Client: The target is a VapC-family toxin of a type II toxin-antitoxin system, from Bacteroidota; the binder is a nanobody.

Target sequence: MILLDTNILIEIIRKNGEIIRKCDDLGTSNLAISSITRYEFLLGSRDKKSFTDNLRFVGKFQTIPINEEIDMVFSHLCEKYALSHRPSIPDILIAATVLHHAYLLYTLNTRDFRFIPDIQFVI

Starting nanobody, numbered straight along the chain shown: QVQLQESGGGLVQPGGSLRLSCAASGTNVGSYIMGWYRQAPGKERELVASIFSDGSTIYAESVEGRFTISRDNVKNTLYLQMNSLKPEDTAMYYCRDLKYDSWGQGTQVTVSS

Predicted complex (target, then binder):
């Protein structure tokens, strides 16, 4: 299973051919998004029409909920790295999700995650 | 191929201690996050403890202060030291390698007077 970051979803909407081909090669049934990514993307909508279109778009992906075990990993990562790296909350929730489920992470910003041990990336 | 073999379960009185072992092959216990999970009858499998490649650890709130996860990279073995055992700790305990998402067959822990 491969978890997509928000920046990947944005590039798909922008019809980035390289990103779309990569997702097709990975297999669309293997692609998922975190609940935080789903709502981050939806909250970026400008009006009712774009919200409806975006809701339809994110509905194509399996949404992975945040559970108690993901929250435990998230809390640990926040406590450990808050001052040293000042990571964003969405990024740490995504990291906790991939670590808990043993997923691969597909993101354009692997640099933002490298300080976290044991994350496996899509190249 | 990854193989994980748990051992060290058994019957113990409340307040007792057990040490679980997970012998690994086809993977390196020190190179990636590993965990202990448990499943009581009629309940879902839950995380007990995890250890990251950098040695940092996470514990379920119900076991914090009583259980200790560790590993021996030379023996390629993951451990769970369980102290101050309670009847609520009665479960099948599983070792998991998260790099390959592989599970052991489990070892039973029963805490009963």
């Amino acid at each position: 299973m491969i978890l997509l970051d928000t920046n990947i979803l944005i590039e798909i909407i922008r019809k980035n051919g390289e990103i779309i081909r990569k997702c097709d090669d990975l297999g669309t049934s293997n692609l998922a998004i975190s609940s935080i990514t789903r709502y981050e993307f939806l909250l970026g909508s400008r009006d009712k029409k774009s919200f409806t279109d975006n809701l339809r778009f994110v509905g194509k992906f399996q949404t992975i909920p945040i559970n108690e075990e993901i929250d435990m990993v998230f809390s640990h990562l926040c406590e450990k790295y808050a001052l040293s790296h000042r990571p964003s909350i969405p990024d740490i929730l995504i990291a906790a999700t991939v670590l808990h489920h043993a997923y691969l992470l597909y993101t354009l910003n692997t640099r933002d995650f490298r300080f976290i041990p044991d994350i496996q990336f899509v190249i | 191929q990854v193989q994980l073999q748990e051992s060290g379960g058994g019957l113990v009185q409340p307040g007792g201690s057990l040490r679980l072992s997970c012998a690994a092959s086809g993977t390196n216990v020190g190179s990636y996050i590993m965990g202990w999970y448990r499943q009581a009858p009629g309940k879902e499998r839950e995380l007990v403890a995890s250890i990251f490649s950098d040695g940092s650890t996470i514990y379920a709130e119900s076991v914090e202060g009583r259980f200790t996860i560790s590993r021996d990279n030379v023996k390629n073995t993951l451990y769970l030291q369980m102290n101050s055992l309670k009847p609520e700790d009665t479960a099948m305990y599983y070792c998991r390698d998260l790099k390959y998402d592989s599970w052991g067959q489990g070892t039973q822990v029963t805490v009963s007077s």

Every structure and every binding effect discussed here comes from computer models, not from laboratory measurement. Give a verdict on the mutation Ile58 to Tyr, in the binder's second binding loop, CDR2: is predicted binding tighter, looser or the same?

Consultant: Looser, by a wide margin in the predictions, so the starting design stays the best design so far. The binder's Ile58 nestles against Met72, Val73 and His76 on a target helix. With Tyr there, the model cannot settle on a placement for the candidate, so there are no new contacts to read. The likely problem is size: Tyr is much bulkier than Ile, and more polar at its tip.

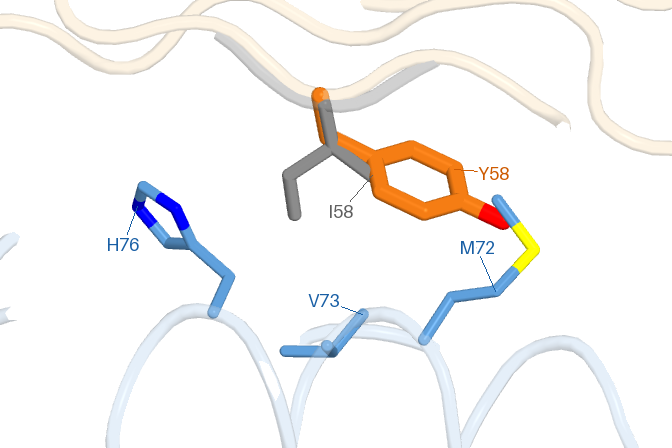
Ile58 to Tyr, with the old side chain in gray, the new one in orange and the target's Met72, Val73 and His76 in blue; the variant is laid onto the earlier design's pose. Each close-up shows one of several predicted models, with close polar atoms joined by dashes; the description keeps to bonds found in a majority of the models.

Client: Tell me what Asp54 to Asn, also in CDR2, does to predicted affinity for the target.

Consultant: It lowers it, and the predicted drop is large; the mutation is not kept. The binder's Asp54 forms a salt bridge with Lys80, on a helix of the target. Asn is nearly the same size but carries no charge, so it cannot make that salt bridge. The model finds no placement it trusts for this candidate, which suggests that the negative charge itself matters.

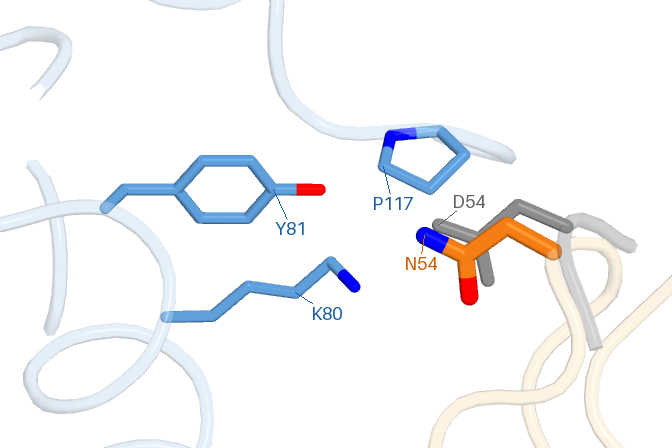
Asp54 to Asn, with the target's Lys80, Tyr81 and Pro117.

Client: Would Lys99 to Asp, in the third binding loop, CDR3, make the binder better?

Consultant: Probably not; it is predicted to be worse, and the best design so far is unchanged. The binder's Lys99 only grazes the target's Gln120, while Asp99 is modelled with a hydrogen bond to it. On contacts alone that looks like a gain, so they don't explain the result. The mutation does reverse a charge, which may cost something the contacts leave out.

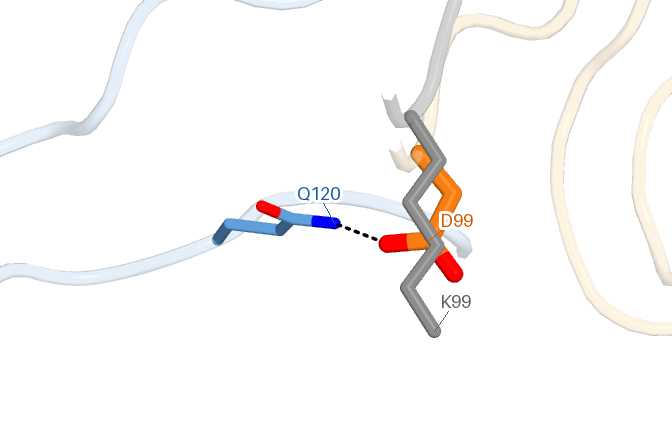
Lys99 to Asp, with the target's Gln120.

Client: Does Ser31 to Met, in the first binding loop, CDR1, hurt the binder's predicted binding?

Consultant: No, predicted binding is essentially unchanged, and Ser31 stays. Both the old and the new side chain make only glancing contact with the target's Asp118. Met is larger and greasier than Ser, but at this spot it seems to find nothing to bury itself against.

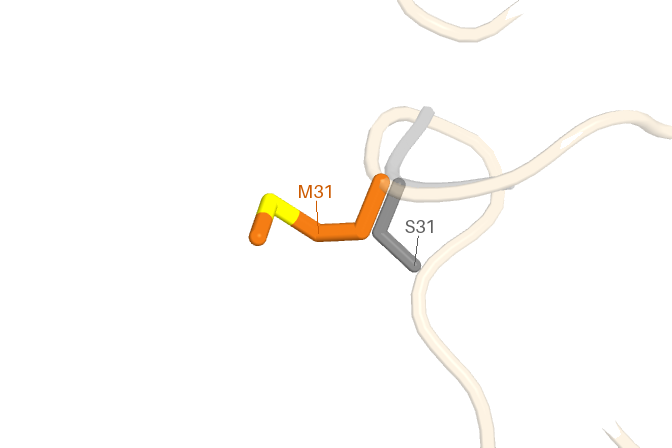
Ser31 to Met; no target residue is close enough to be drawn.

Client: Give a verdict on Phe52 to Arg, in CDR2: tighter, looser or the same?

Consultant: Looser, and far so in the predictions; Phe52 remains. In the best design so far, the binder's Phe52 rests against the target's His76, on a helix, and Pro117, in a loop. The Arg52 candidate gets no placement the model can stand behind. A plausible reason is that Arg swaps a greasy aromatic ring for a flexible, charged chain, a poor replacement between His and Pro.

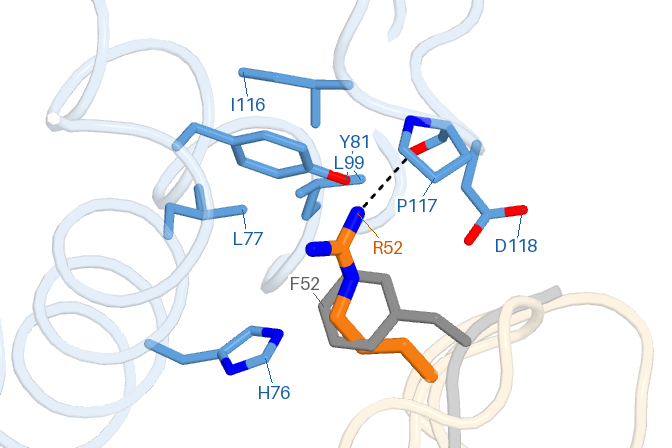
Phe52 to Arg, with nearby target residues including His76, Leu99 and Pro117.

Client: Back at position 58, tell me what Ile58 to Val does to predicted affinity.

Consultant: It lowers it, though less drastically than Tyr did, and the best design so far keeps Ile58. Val58 still lies against the target's Met72 and His76 but loses touch with Val73. Val is one carbon smaller than Ile, so it probably fills the space less well. Taken with the Tyr result, this suggests a greasy site with a fairly strict size limit.

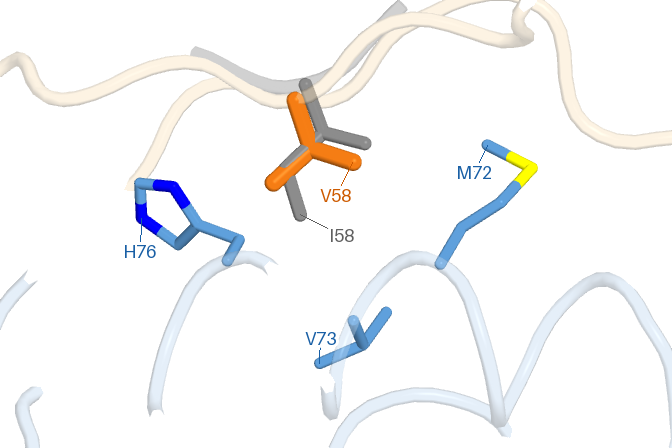
Ile58 to Val, with the target's Met72, Val73 and His76.

Client: Would Phe52 to Val make the binder better?

Consultant: Probably not; it is predicted to be far worse, and it is dropped. Val is greasy, as Phe is, but much smaller and without a ring. It would have to replace the contacts with the target's His76 and Pro117, and the model reaches no dependable placement with it. Greasiness alone does not seem to be enough here.

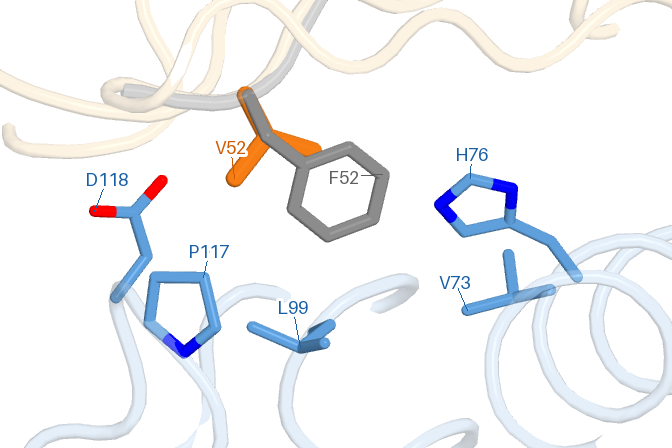
Phe52 to Val, with nearby target residues including His76, Leu99 and Pro117.

Client: Does Tyr32 to Arg, in CDR1, hurt predicted binding?

Consultant: Yes, it is expected to hurt binding, so Tyr32 stays. The binder's Tyr32 lies against the target's Asp118 and Gln120, and its side chain hydrogen-bonds to Gln120 and to the backbone of Asp118. Arg32 merely brushes Asp118. Elsewhere, the binder's Lys99 now rests on Gln120, but that does not appear to make up the loss. An Arg near an Asp might be expected to pair with it, yet no salt bridge is modelled, and the aromatic surface is gone.

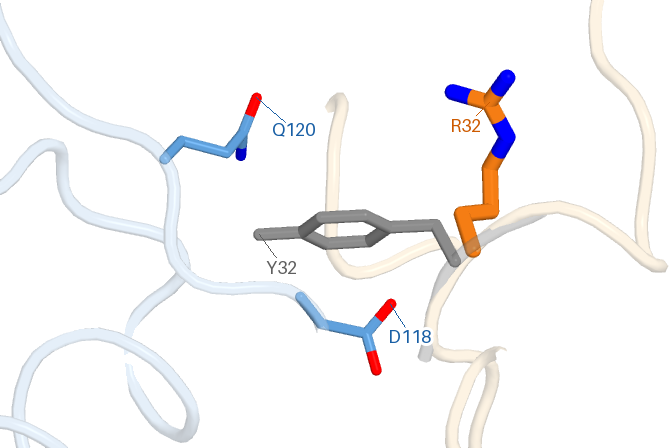
Tyr32 to Arg, with the target's Asp118 and Gln120.

Client: Give a verdict on Phe52 to Ile: tighter, looser or the same?

Consultant: Looser again, with a large predicted loss, and the best design so far does not change. Ile is bigger than Val and still greasy, yet the model has no firm placement for this candidate either. The shared feature of Arg, Val and Ile is the missing aromatic ring, which is probably what the site beside the target's His76 and Pro117 calls for.

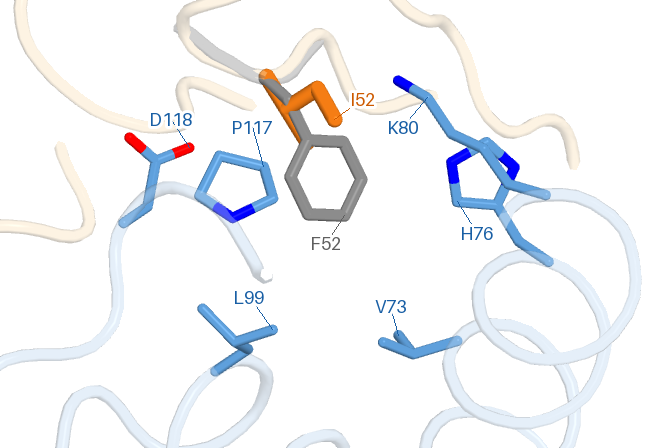
Phe52 to Ile, with nearby target residues including His76, Leu99 and Pro117; the variant is laid onto the earlier design's pose.

Client: Tell me what Ile33 to Tyr, in CDR1, does to predicted affinity.

Consultant: It raises it, and this candidate becomes the best design so far. Ile33 touches the target's Asp118 and hydrogen-bonds to it through its own backbone. Tyr33 keeps both contacts and also reaches Leu99, on a target helix. The binder's Phe52 now touches Leu99 as well. The larger aromatic side chain probably helps by covering more greasy surface, at no cost to the backbone hydrogen bond.

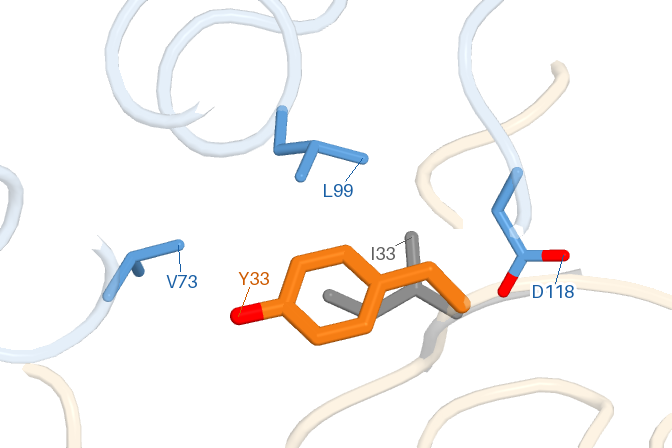
Ile33 to Tyr, with the target's Val73, Leu99 and Asp118.

Client: With Tyr33 in place, would Tyr32 to Phe make the binder better?

Consultant: Probably, yes; the predicted gain is large, and Phe32 joins Tyr33 in the best design so far. The contacts alone would not have told us so. Before the change, Tyr32 lies against the target's Asp118 and Gln120, and its side chain hydrogen-bonds to the backbone of Asp118. Phe lacks the hydroxyl, so that bond goes, while the ring keeps its contact with both residues. One possible reason is that the hydroxyl costs more to strip of water than its hydrogen bond repays.

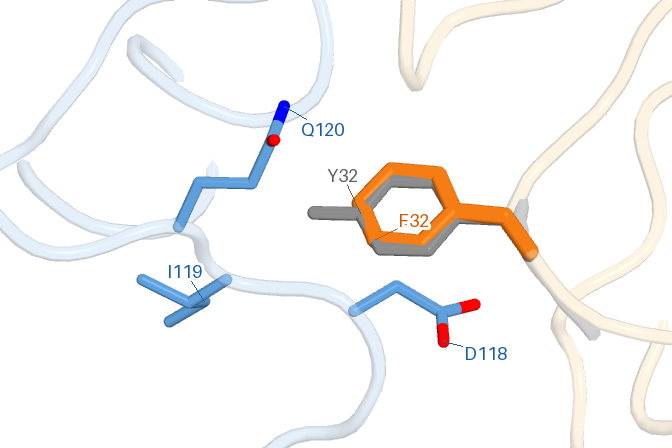
Tyr32 to Phe, with the target's Asp118, Ile119 and Gln120.

Client: Does Ser56 to Asp, in CDR2, hurt predicted binding?

Consultant: No, binding is predicted to be essentially unchanged, and Ser56 is retained. Ser56 hydrogen-bonds to the target's Lys80. Asp56 does more on paper: a salt bridge with Lys80, a hydrogen bond to His76 and contact with both. Against that, the binder's Phe52 loses its contact with His76. The gain and the loss may roughly cancel, and Lys80 already has a negative partner in the binder's Asp54.

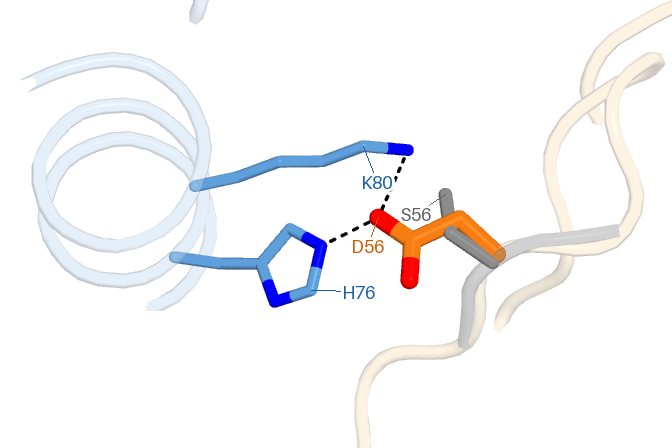
Ser56 to Asp, with the target's His76 and Lys80.

Client: Give a verdict on Asp54 to Tyr: tighter, looser or the same?

Consultant: Looser, by a wide predicted margin, so Asp54 stays. This time the model does offer contacts. Tyr54 hydrogen-bonds to the target's His76 and lies against Lys80 and Pro117, and the binder's Phe52 picks up Leu77. What disappears is the salt bridge with Lys80. The likeliest reading is that the added surface does not repay the lost charge pair, in keeping with the poor result for Asn.

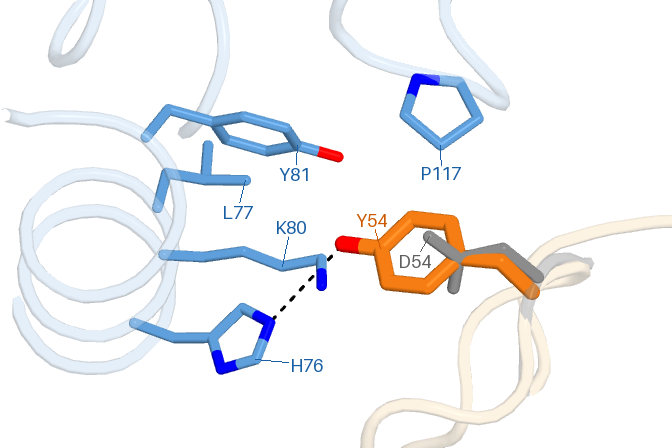
Asp54 to Tyr, with nearby target residues including His76, Lys80 and Pro117.

Client: Tell me what Phe52 to Met does to predicted affinity.

Consultant: It lowers it, and by a lot; the mutation is not carried forward. In the best design so far, Phe52 touches the target's His76, Leu99 and Pro117. Met52 holds on to Pro117 only. Met is long and greasy but has no ring, so it probably cannot cover all three neighbors as Phe does.

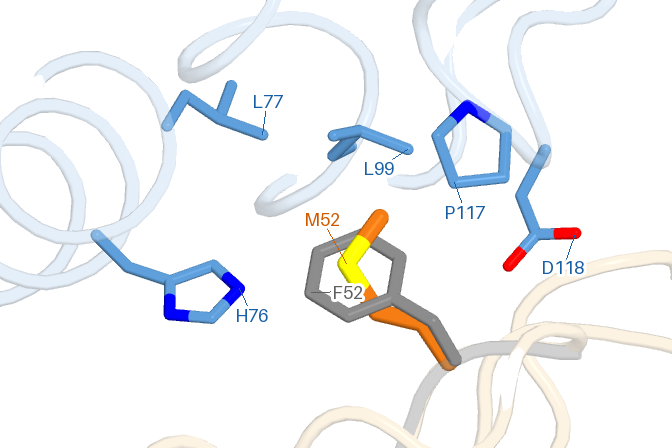
Phe52 to Met, with nearby target residues including His76, Leu99 and Pro117.

Client: Would Leu98 to Tyr, in CDR3, make the binder better?

Consultant: Probably, yes; binding is predicted to improve, and Tyr98 is now part of the best design so far. The binder's Leu98 only skims the target's Leu99, His100, Ala102 and Gln120. Tyr98 settles firmly against Leu99, His100 and Ala102, where a helix gives way to a loop. The binder's Tyr37, a framework residue outside the binding loops, also comes to rest on His100. The larger aromatic side chain likely fills space that Leu leaves open.

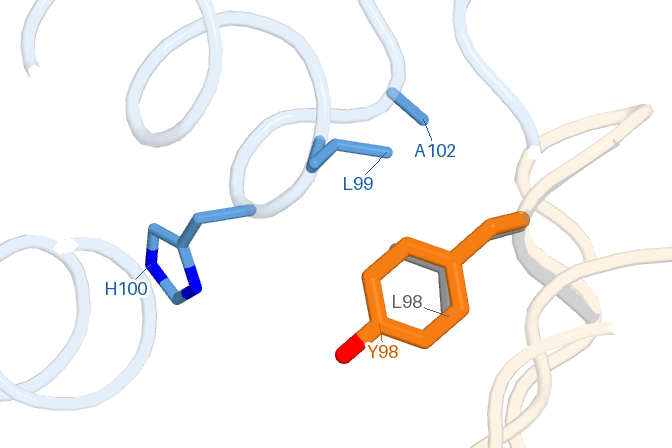
Leu98 to Tyr, with the target's Leu99, His100 and Ala102.

Client: Does Asp101 to Met, in CDR3, hurt predicted binding?

Consultant: Yes, it is predicted to hurt binding badly, so Asp101 remains. Both side chains touch the target's Ala102, so the direct contact survives. The losses are at neighboring binder residues: Tyr37 leaves His100, and Tyr98 leaves Leu99 and Ala102. Replacing a polar side chain with a greasy one may disturb how the loop holds those two tyrosines.

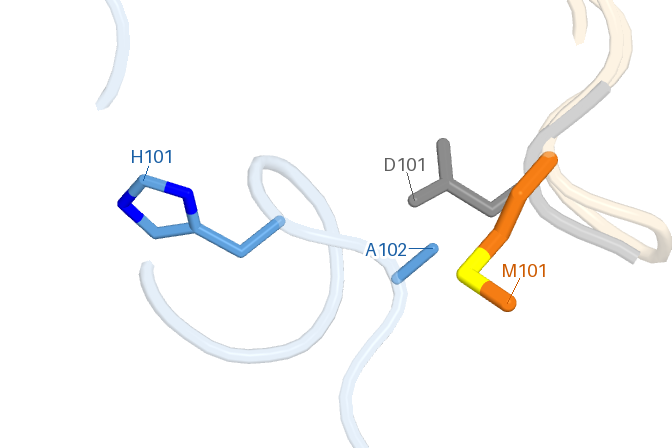
Asp101 to Met, with the target's His101 and Ala102.

Client: Give a verdict on Asp54 to Trp: tighter, looser or the same?

Consultant: Looser in the predictions, and the best design so far keeps Asp54. Trp54 spreads over the target's Leu77, Lys80 and Pro117 but gives up the salt bridge with Lys80. Other binder contacts go too: Tyr33's backbone hydrogen bond to Asp118, Leu47's contact with Met72 and Phe52's with Leu99. Trp is bulky as well as uncharged, so it may be pushing its neighbors out of place.

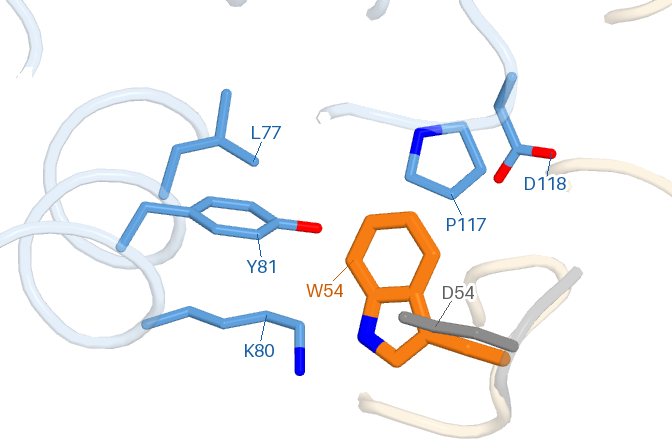
Asp54 to Trp, with nearby target residues including Leu77, Lys80 and Pro117.

Client: Tell me what Tyr98 to Trp does to predicted affinity.

Consultant: It lowers it, so Tyr98 stays. Trp98 still touches the target's Ala102, and its side chain hydrogen-bonds to the backbones of Leu99 and His100, but it no longer lies against those two residues. The binder's Tyr37 trades its contact with His100 for a hydrogen bond to Glu69, and Lys99 loses its backbone hydrogen bond to Gln120. Trp is larger than Tyr, and the extra size probably upsets a close fit.

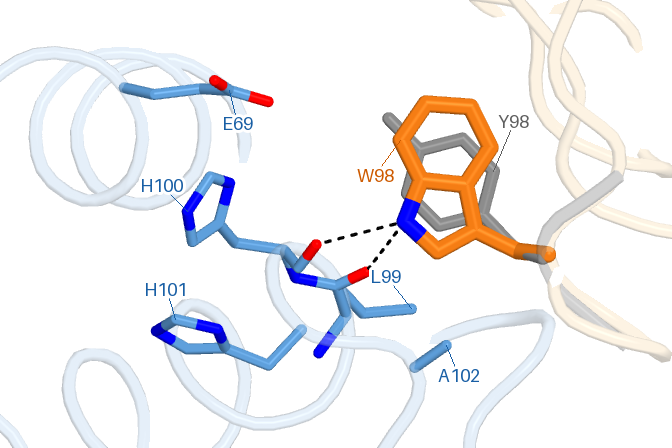
Tyr98 to Trp, with nearby target residues including Leu99, His100 and Ala102.

Client: Would Asp101 to Asn make the binder better?

Consultant: Probably not; predicted binding looks unchanged, and Asp101 is kept. Asn101 touches the target's Ala102 just as Asp101 does. Asn matches Asp in size and polarity but has no charge, so the charge seems to matter little here. That makes the loss of polarity, or the change of shape, the likelier trouble with Met.

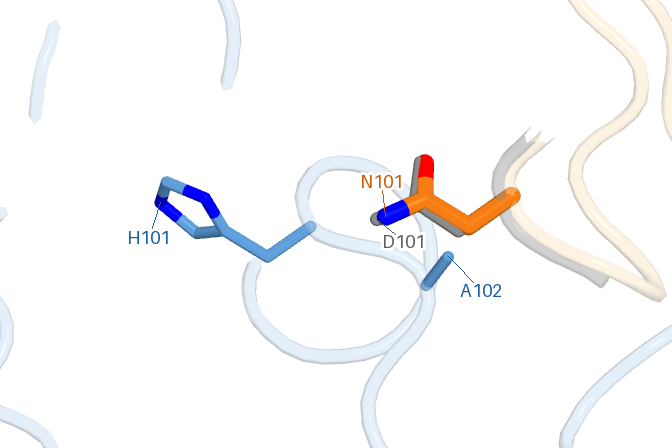
Asp101 to Asn, with the target's His101 and Ala102.

Client: Which design comes out on top?

Consultant: The one carrying Tyr33, Phe32 and Tyr98 together, which is predicted to bind far better than the starting design.

Best design overall: QVQLQESGGGLVQPGGSLRLSCAASGTNVGSFYMGWYRQAPGKERELVASIFSDGSTIYAESVEGRFTISRDNVKNTLYLQMNSLKPEDTAMYYCRDYKYDSWGQGTQVTVSS

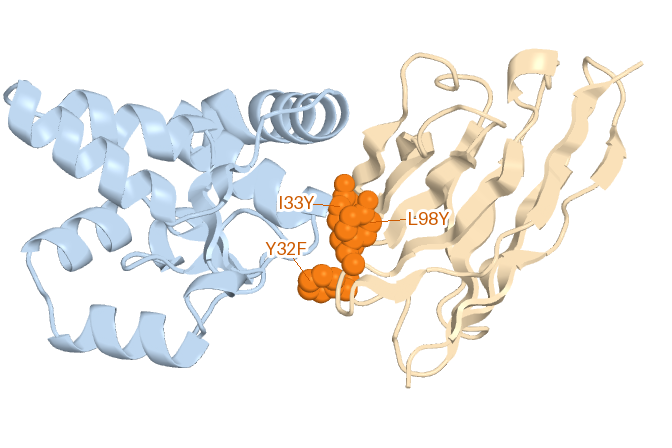
The whole complex, with the target in pale blue, the binder in pale orange and the side chains that differ from the start shown as orange spheres.

Client: So what does this target want from a binder?

Consultant: The predictions favor aromatic side chains around a greasy patch, plus one well-placed negative charge. Position 52 should stay Phe: Arg, Val, Ile and Met all look far worse against His76, Leu99 and Pro117. Position 33 favors Tyr over Ile, and position 98 favors Tyr over both Leu and Trp, so bigger is not always better.

At position 32, a plain ring is favored beside Asp118 and Gln120. Phe is predicted to beat Tyr, and Arg to fall short of Tyr, though the reason for Phe's advantage remains a guess. Position 58 wants a greasy side chain the size of Ile, since Val loses ground and Tyr loses much more.

The negative charge belongs at position 54, facing Lys80. Asn, Tyr and Trp all lose there, even when the aromatic ones gain other contacts. A second acid at position 56 adds nothing in the predictions. Position 101 tolerates Asp or Asn but not Met, so a polar side chain is the safer choice. Position 99 is better left as Lys than changed to Asp, for reasons the contacts don't show, and position 31 seems to matter little, at least between Ser and Met.

What to avoid, then, is removing the charge at 54, losing the ring at 52, or counting new contacts as proof of a gain. Several candidates here pick up contacts and are still predicted to bind no better, or worse.